Editing an antibody Fv against a COG2929 protein

The target is a COG2929 protein from an Anaerolineales bacterium, and the sequence may cover just one domain of it. All structures and binding effects here come from computation rather than measurement.

Target sequence: MNEIYHYQGINFEWDAEKDYHNQKKHGVQFRSACDLFFDPFLMTDEDWFVEGERRHHVIGITKNWQIMFVAFVWRGETIRLISARIATNIERKRYERG

Starting design: VH: QVQLQESGPGLVAPSQSLSITCTVSGFSLTVFGVNWVRQPPGKGLEWLGMIWESGSTYYNSALKSRLSISKDNSKSQVFLKMNSLHTDDTARYYCARLDESELDYWGQGTTVTVSS VL: DIVLTQSPASLSASVGETVTITCRASGNIGTNLAWYQQKQGKSPQLLVYYTENLADGVPSRFSGSGSGTQYSLKINSLQPDDFGSYYCQHKDARRITFGGGTKLEIK

Predicted starting complex, target first:
Amino acid sequence: MNEIYHYQGINFEWDAEKDYHNQKKHGVQFRSACDLFFDPFLMTDEDWFVEGERRHHVIGITKNWQIMFVAFVWRGETIRLISARIATNIERKRYERG
Amino acid sequence: QVQLQESGPGLVAPSQSLSITCTVSGFSLTVFGVNWVRQPPGKGLEWLGMIWESGSTYYNSALKSRLSISKDNSKSQVFLKMNSLHTDDTARYYCARLDESELDYWGQGTTVTVSS
Amino acid sequence: DIVLTQSPASLSASVGETVTITCRASGNIGTNLAWYQQKQGKSPQLLVYYTENLADGVPSRFSGSGSGTQYSLKINSLQPDDFGSYYCQHKDARRITFGGGTKLEIK
């Protein structure tokens, strides 16, 4: 089931089963990860192509000072979240250097 | 409870085709992908291919011409087909759930022996 | 294509010792490396994902780390139940790659 969430002028969406799994695995609700996209220092990681759709990977900081790794795709002007987690030590160091 | 179970033919003659069914429970194939991995006796793990939750497939390049992976989301089944079998294809065949970048749940595997 | 080279290919150690298994990638793979344990006669089981995150139920005496192209799995206070084979794994969008494996024998 798709969930839709409007936050600070941007539409977000995700699969509800995936969000539940993400919360159990990573301790992160997708809703909580959305403010990462307003980090002016948002950093890209390697993108993947799946069925000709670019799956973006980004590292950024939330307003609660959590550095996170997020996978998403564009659906028109909507951001569809695929996964969200707290950054690993390696990823945090990359973000802090950059 | 996440489970995967492989069902295959056991013994297959050379030059024939192999078909293995992976039946899954405890998760949706529209949310998670599945990978096929084999292990010849006494050897390491060899990735065969994957099917993403979207239905997209990717294959081990060395085997791509002989492999086909498909699924039926409503039956919770993933299918592996391999054509033109050789005795070197003798192995234990696993299906495993893809979660992001890792294989978090594996089936018990099914042994396939390719022999005359 | 990324190649993962594990070392050592095999090792023996006593209960209570600390061992380290390494996995070297032929190019930059970032954090995208997992470790699996395969006990004799059993299916592989996930131990570590994203270089350093322990899978559910994995004891804290296991730890993963990595820098550049070199990654390690460390087992503190080795237990009899830890014997078996260990594999590292990387994934990109199109493929999964496994290391050649490390066989751990407990004296």

Residues are numbered sequentially along each chain, not by an antibody scheme. In the starting design, heavy-chain CDR-H1 lies against target helix residues E17, K18 and H21. CDR-H3 brings heavy-chain D99, E100 and E102 up to target K25, while CDR-H2 meets target V50, E51 and R55. Light-chain CDR-L1 and CDR-L2 cover target R85 and the stretch from T88 to E91, and CDR-L3 rests on target W48. Each trial edits the template, meaning the best design so far.

Trial 1 is heavy-chain E100I, in CDR-H3. The glutamate forms a salt bridge with target K25, hydrogen-bonds to H26 and rests against S83. Judged against the template, the edit is predicted to diminish binding. Isoleucine lies against target W48 and S83 but has no polar group to offer K25 or H26. The new hydrophobic contact apparently does not repay those losses, and the edit is dropped.

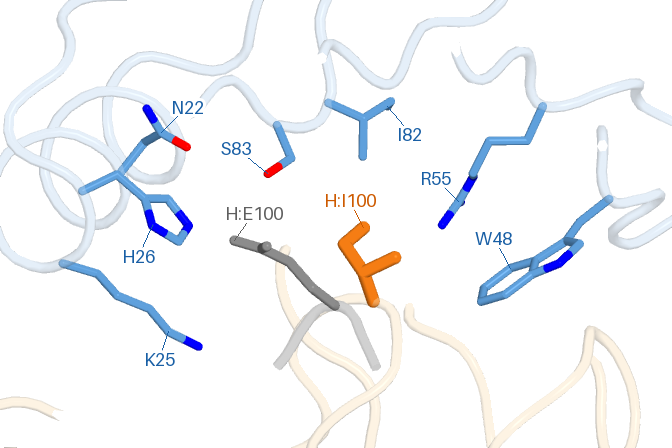
Heavy-chain E100I near target K25, H26, W48 and S83, with the old side chain gray, the new one orange and target residues blue. In every panel, a dashed line is a polar contact in that particular model; the description keeps to bonds found in a majority of the models.

Trial 2 is light-chain N53F, in CDR-L2, where the asparagine has no consistent contact with the target. With this edit, the binder is expected to bind better. The phenylalanine settles against target I86 and T88, although light-chain T31 and T51 lose touch with target I90. The ring probably covers nonpolar surface that the smaller, polar side chain leaves unused. N53F enters the template.

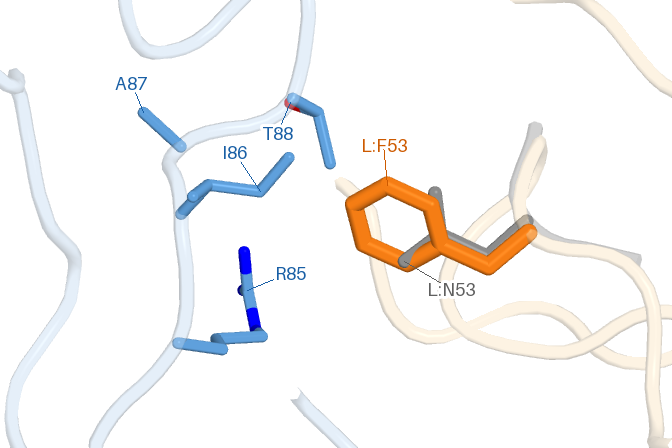
Light-chain N53F beside target R85, I86, A87 and T88.

Trial 3 is heavy-chain V31L, in CDR-H1. The valine lies against target E17 and K18, with a backbone hydrogen bond to K18. Note: the edit is expected to strengthen the complex. Leucine keeps these contacts and also reaches target D15. Elsewhere, heavy-chain W52 shifts from target E51 toward W48, and light-chain T31 regains target I90. The longer side chain likely covers more of the carbon portions of these charged residues without displacing the backbone. V31L is carried forward.

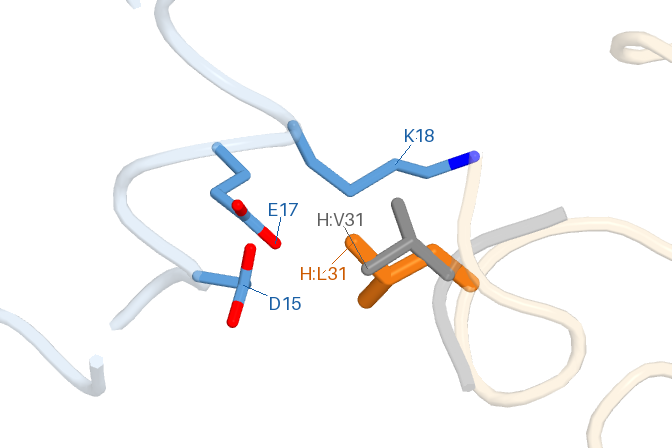
Heavy-chain V31L beside target D15, E17 and K18.

Trial 4 is heavy-chain D99A, in CDR-H3. The aspartate fits against target H21 and K25, hydrogen-bonding to the first and forming a salt bridge with the second. In the computed comparison, the edit hurts binding badly. Alanine only grazes target K18 and K25. Removing the carboxylate removes both polar interactions, which suggests that this aspartate anchors the loop to the helix. D99 stays.

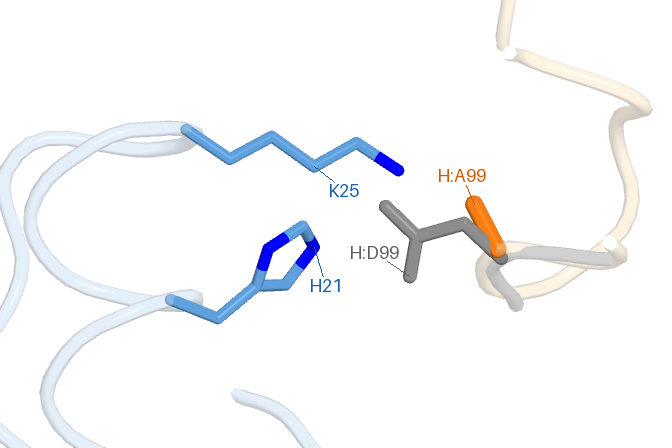
Heavy-chain D99A with target H21 and K25.

Trial 5 is light-chain T31V, in CDR-L1. The threonine touches target T88, I90 and E91 and hydrogen-bonds to E91. The binder's modelled grip on the target stays about as it was. Valine, similar in shape but lacking the hydroxyl, still meets target T88 and E91, without the hydrogen bond or the I90 contact. That bond seems to add little, perhaps because water can satisfy the glutamate equally well. The template keeps T31.

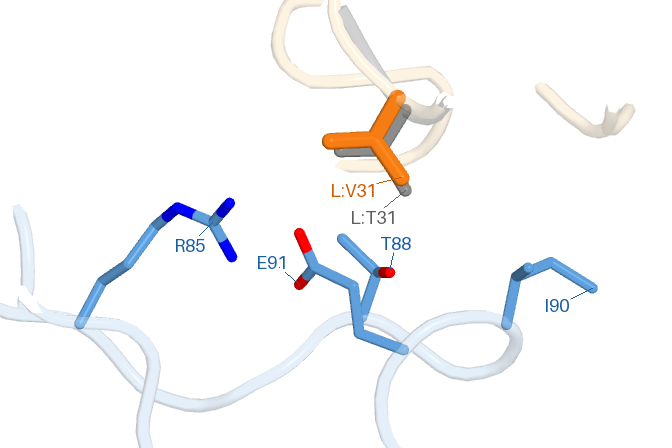
Light-chain T31V among target R85, T88, I90 and E91.

Trial 6 combines heavy-chain S54G, in CDR-H2, with light-chain A93S, in CDR-L3. The original serine only brushes target E51, and the alanine rests on target W48. Together the edits improve predicted binding. Light-chain S93 stays on W48, while heavy-chain G54 and its neighbor G55 gain backbone hydrogen bonds to target E51. Heavy-chain W52 moves from W48 back to E51, and heavy-chain E53 loses its salt bridge with target R55 and ends up near the like-charged E51. Glycine may let the loop curl around that glutamate, but neither edit is tested alone, so the credit belongs to the pair. Both join the template.

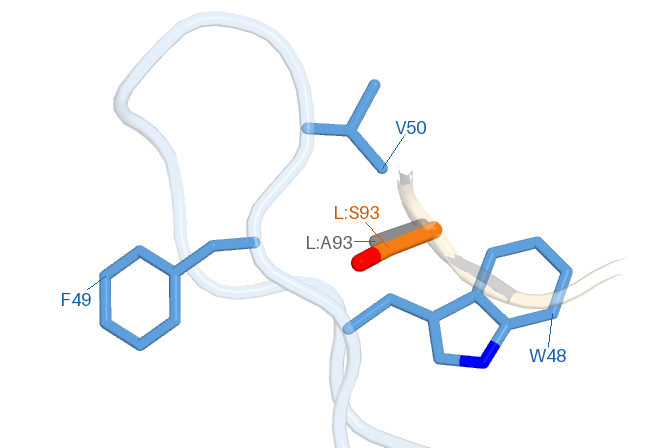
Light-chain A93S beside target W48, F49 and V50.

Trial 7 is heavy-chain D99S/E102D, both in CDR-H3. D99 engages target H21 and K25, and E102 forms a salt bridge with K25. Compared with the template, the pair confers greatly diminished binding in the prediction. Serine hydrogen-bonds to K25 but leaves H21, and D102 keeps a salt bridge with K25. Heavy-chain D104 gains a bridge to that lysine while heavy-chain E100 loses its own. Given D99A, losing the aspartate at 99 is a plausible cause, though the shortening at 102 may contribute. Neither edit is kept.

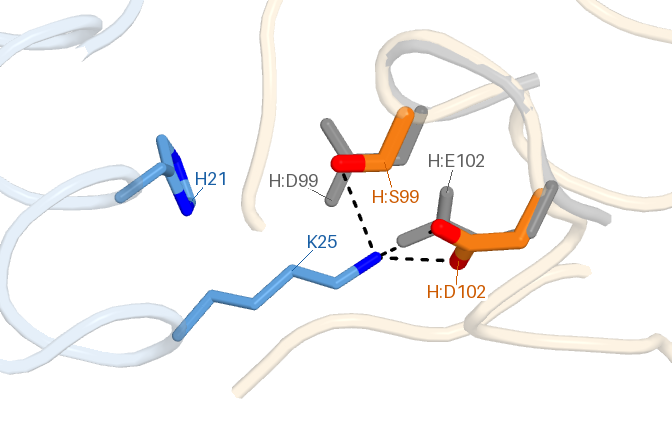
Heavy-chain D99S/E102D with target H21 and K25.

Trial 8 is heavy-chain E100D, which shortens the side chain that touches target K25, H26 and S83. If this edit is made, the binder is predicted to bind far worse. Aspartate hydrogen-bonds to H26 and S83 but forms no salt bridge with K25, and heavy-chain L31 loses its backbone bond to target K18. Taken with E100I, this suggests that the position needs both negative charge and the reach of glutamate. E100 remains.

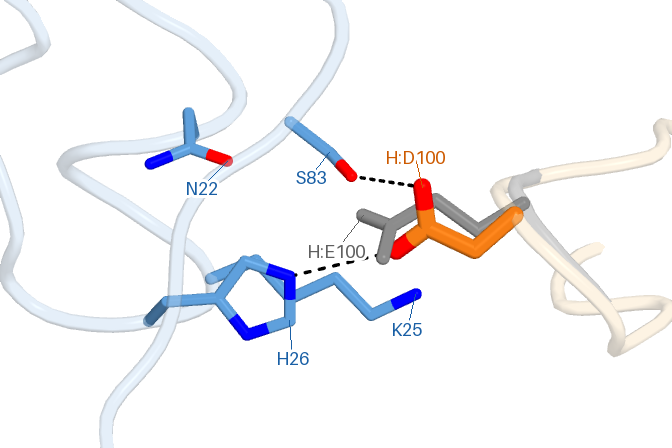
Heavy-chain E100D among target N22, K25, H26 and S83.

Trial 9 is heavy-chain E102K, at the CDR-H3 glutamate paired with target K25. The edit is expected to weaken the complex severely. The new lysine places a positive charge close to K25, and light-chain F53 loses contact with target I86. Turning an attraction into a repulsion is the likely cause, and the template is unchanged.

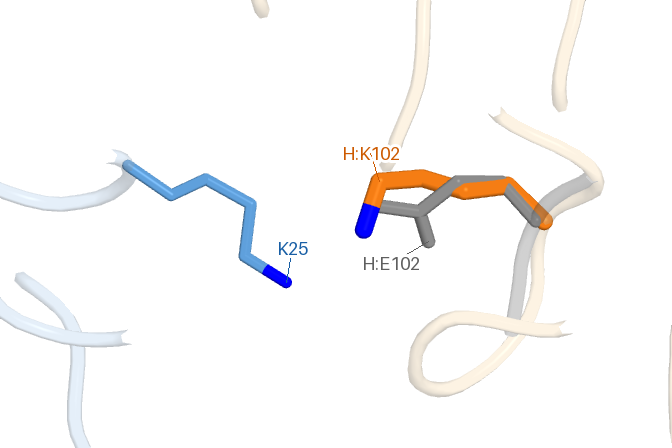
Heavy-chain E102K next to target K25.

Trial 10 is heavy-chain L31Y/R97Y. The leucine covers target D15, E17 and K18, while the arginine, in CDR-H3, only skims target H21. When binding is computed, the pair hurts it greatly. Y31 retains only the D15 contact, and Y97 is still marginal at H21. Heavy-chain D99 loses its hold on H21 and its close fit against K25, while heavy-chain E100 gains contacts with target W48 and R55. Either bulky ring could be unseating the loops from the helix, and this trial cannot say which. Both are discarded.

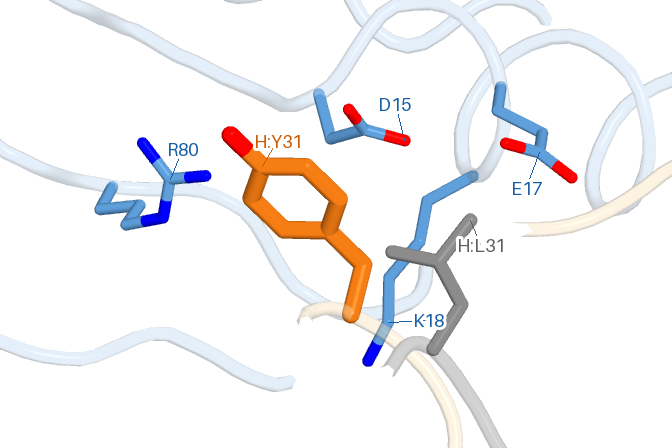
Heavy-chain L31Y with target D15, E17, K18 and R80.

Trial 11 is light-chain D92N, in CDR-L3, where the aspartate makes only glancing contact with target W48. The predicted hold on the target is essentially unchanged. Asparagine is just as peripheral, so the charge here probably matters little. The template keeps D92.

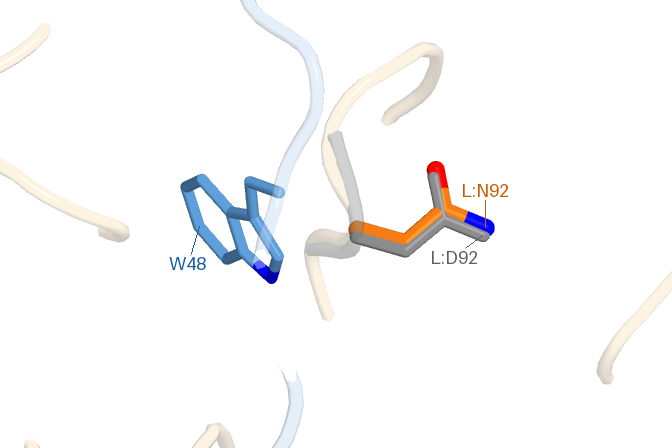
Light-chain D92N near target W48.

Trial 12 is heavy-chain E53R, in CDR-H2. In the template, this glutamate sits close to the like-charged target E51. The edit weakens modelled binding. Arginine ends up near target R80, exchanging one like-charge neighbor for another. Heavy-chain S56 also loses a hydrogen bond to E51, and heavy-chain L31 loses hold of target K18. With target R55 and R80 both in the area, a positive side chain seems the poorer fit. E53 stays.

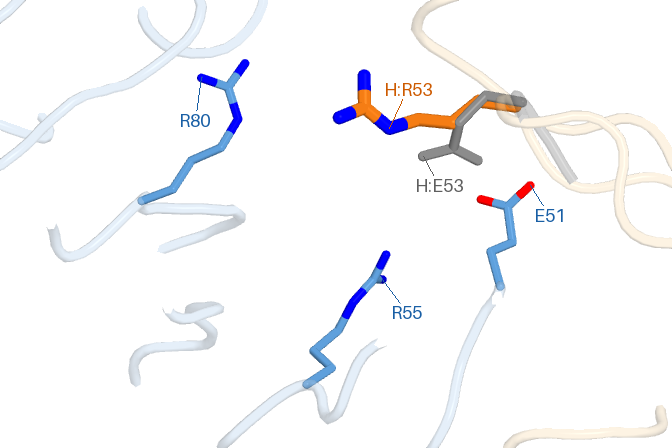
Heavy-chain E53R among target E51, R55 and R80.

Trial 13 is light-chain T31I/E52S. The threonine touches target T88, I90 and E91, and the glutamate, in CDR-L2, lies along target T88 and N89, hydrogen-bonding to the N89 backbone. Against the template, the pair is predicted to reduce binding. Isoleucine only brushes target R85, T88 and E91, and serine makes no lasting contact. Light-chain F53 loses target I86, and heavy-chain L31 loses its backbone bond to K18. Because valine is tolerated at light-chain 31, the loss of E52 is a reasonable suspect, but the larger isoleucine may also fit poorly. Neither is adopted.

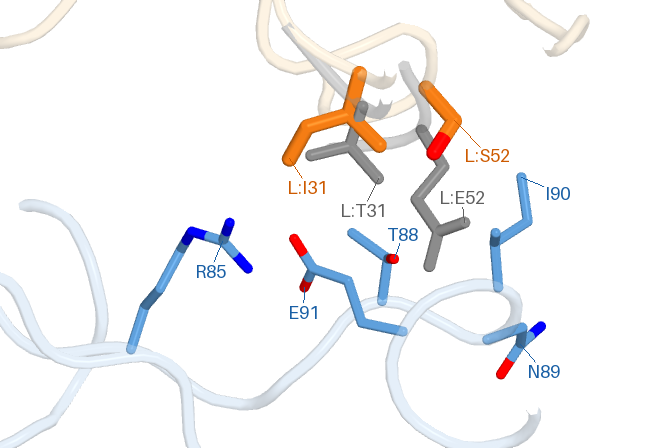
Light-chain T31I/E52S with target R85, T88, N89, I90 and E91.

Trial 14 is heavy-chain S101W, in CDR-H3, where the serine just grazes target W48. With this edit, the binder is expected to bind much less well. Tryptophan nestles against target W48, H57 and F69, but neighboring heavy-chain E100 loses its salt bridge with K25 and its hydrogen bond to H26, pairing with target R55 instead. The ring appears to win its aromatic contacts by pulling the loop out of position. S101 remains.

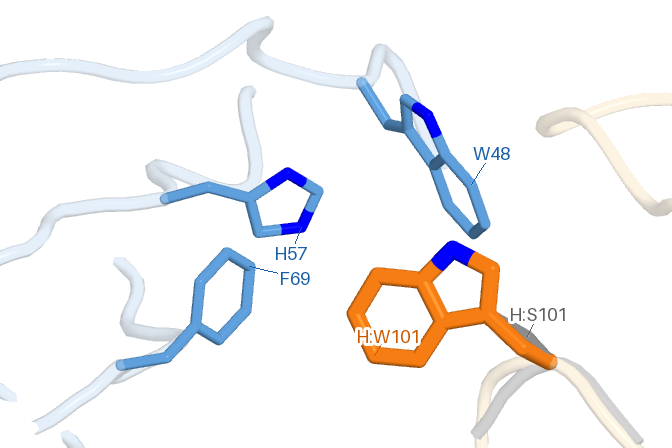
Heavy-chain S101W beside target W48, H57 and F69.

Trial 15 combines heavy-chain D99V with light-chain Y49I. The aspartate engages target H21 and K25, and the tyrosine, a framework residue, lies against target K25 and H26. The pair is expected to weaken the complex greatly. No reliable binding arrangement emerges, so the new contacts cannot be described. The result agrees with the other replacements of D99, but the share due to Y49I is unknown. Both edits are dropped.

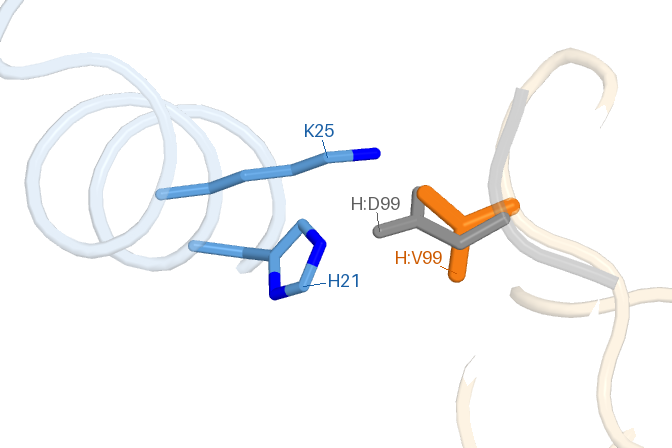
Heavy-chain D99V, laid onto the template's pose, with target H21 and K25.

The best design overall is the template from trial 6, carrying heavy-chain V31L/S54G and light-chain N53F/A93S. It is predicted to bind far better than the starting design, and its interface is modelled with confidence.

Final design: VH: QVQLQESGPGLVAPSQSLSITCTVSGFSLTLFGVNWVRQPPGKGLEWLGMIWEGGSTYYNSALKSRLSISKDNSKSQVFLKMNSLHTDDTARYYCARLDESELDYWGQGTTVTVSS VL: DIVLTQSPASLSASVGETVTITCRASGNIGTNLAWYQQKQGKSPQLLVYYTEFLADGVPSRFSGSGSGTQYSLKINSLQPDDFGSYYCQHKDSRRITFGGGTKLEIK

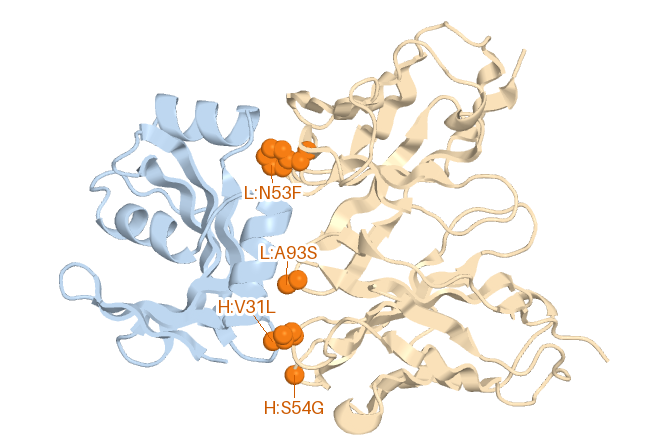
The whole final complex, with the target pale blue, the binder pale orange and side chains that differ from the start shown as orange spheres.

For this target, the predictions favor an acidic CDR-H3 around target K25 and its helix neighbors H21 and H26. That means aspartate at heavy-chain 99, full-length glutamate at 100 and an acidic residue at 102, with a small residue at 101. Around this center, they favor leucine at heavy-chain 31 against target D15, E17 and K18, and phenylalanine at light-chain 53 against target I86 and T88. Glycine at heavy-chain 54, whose backbone bonds to target E51, is favored together with serine at light-chain 93. Light-chain Y49 and E52 are worth retaining, although neither is tested alone. Light-chain 31 tolerates valine, and light-chain 92 tolerates asparagine.

The predictions disfavor removing the acid at heavy-chain 99 or 100, shortening it at 100, and placing positive charge at heavy-chain 102 or 53. They also disfavor bulky rings at heavy-chain 101, or at heavy-chain 31 and 97 together. Added nonpolar contact appears to help only when the polar contacts to target H21, K25 and H26 stay in place.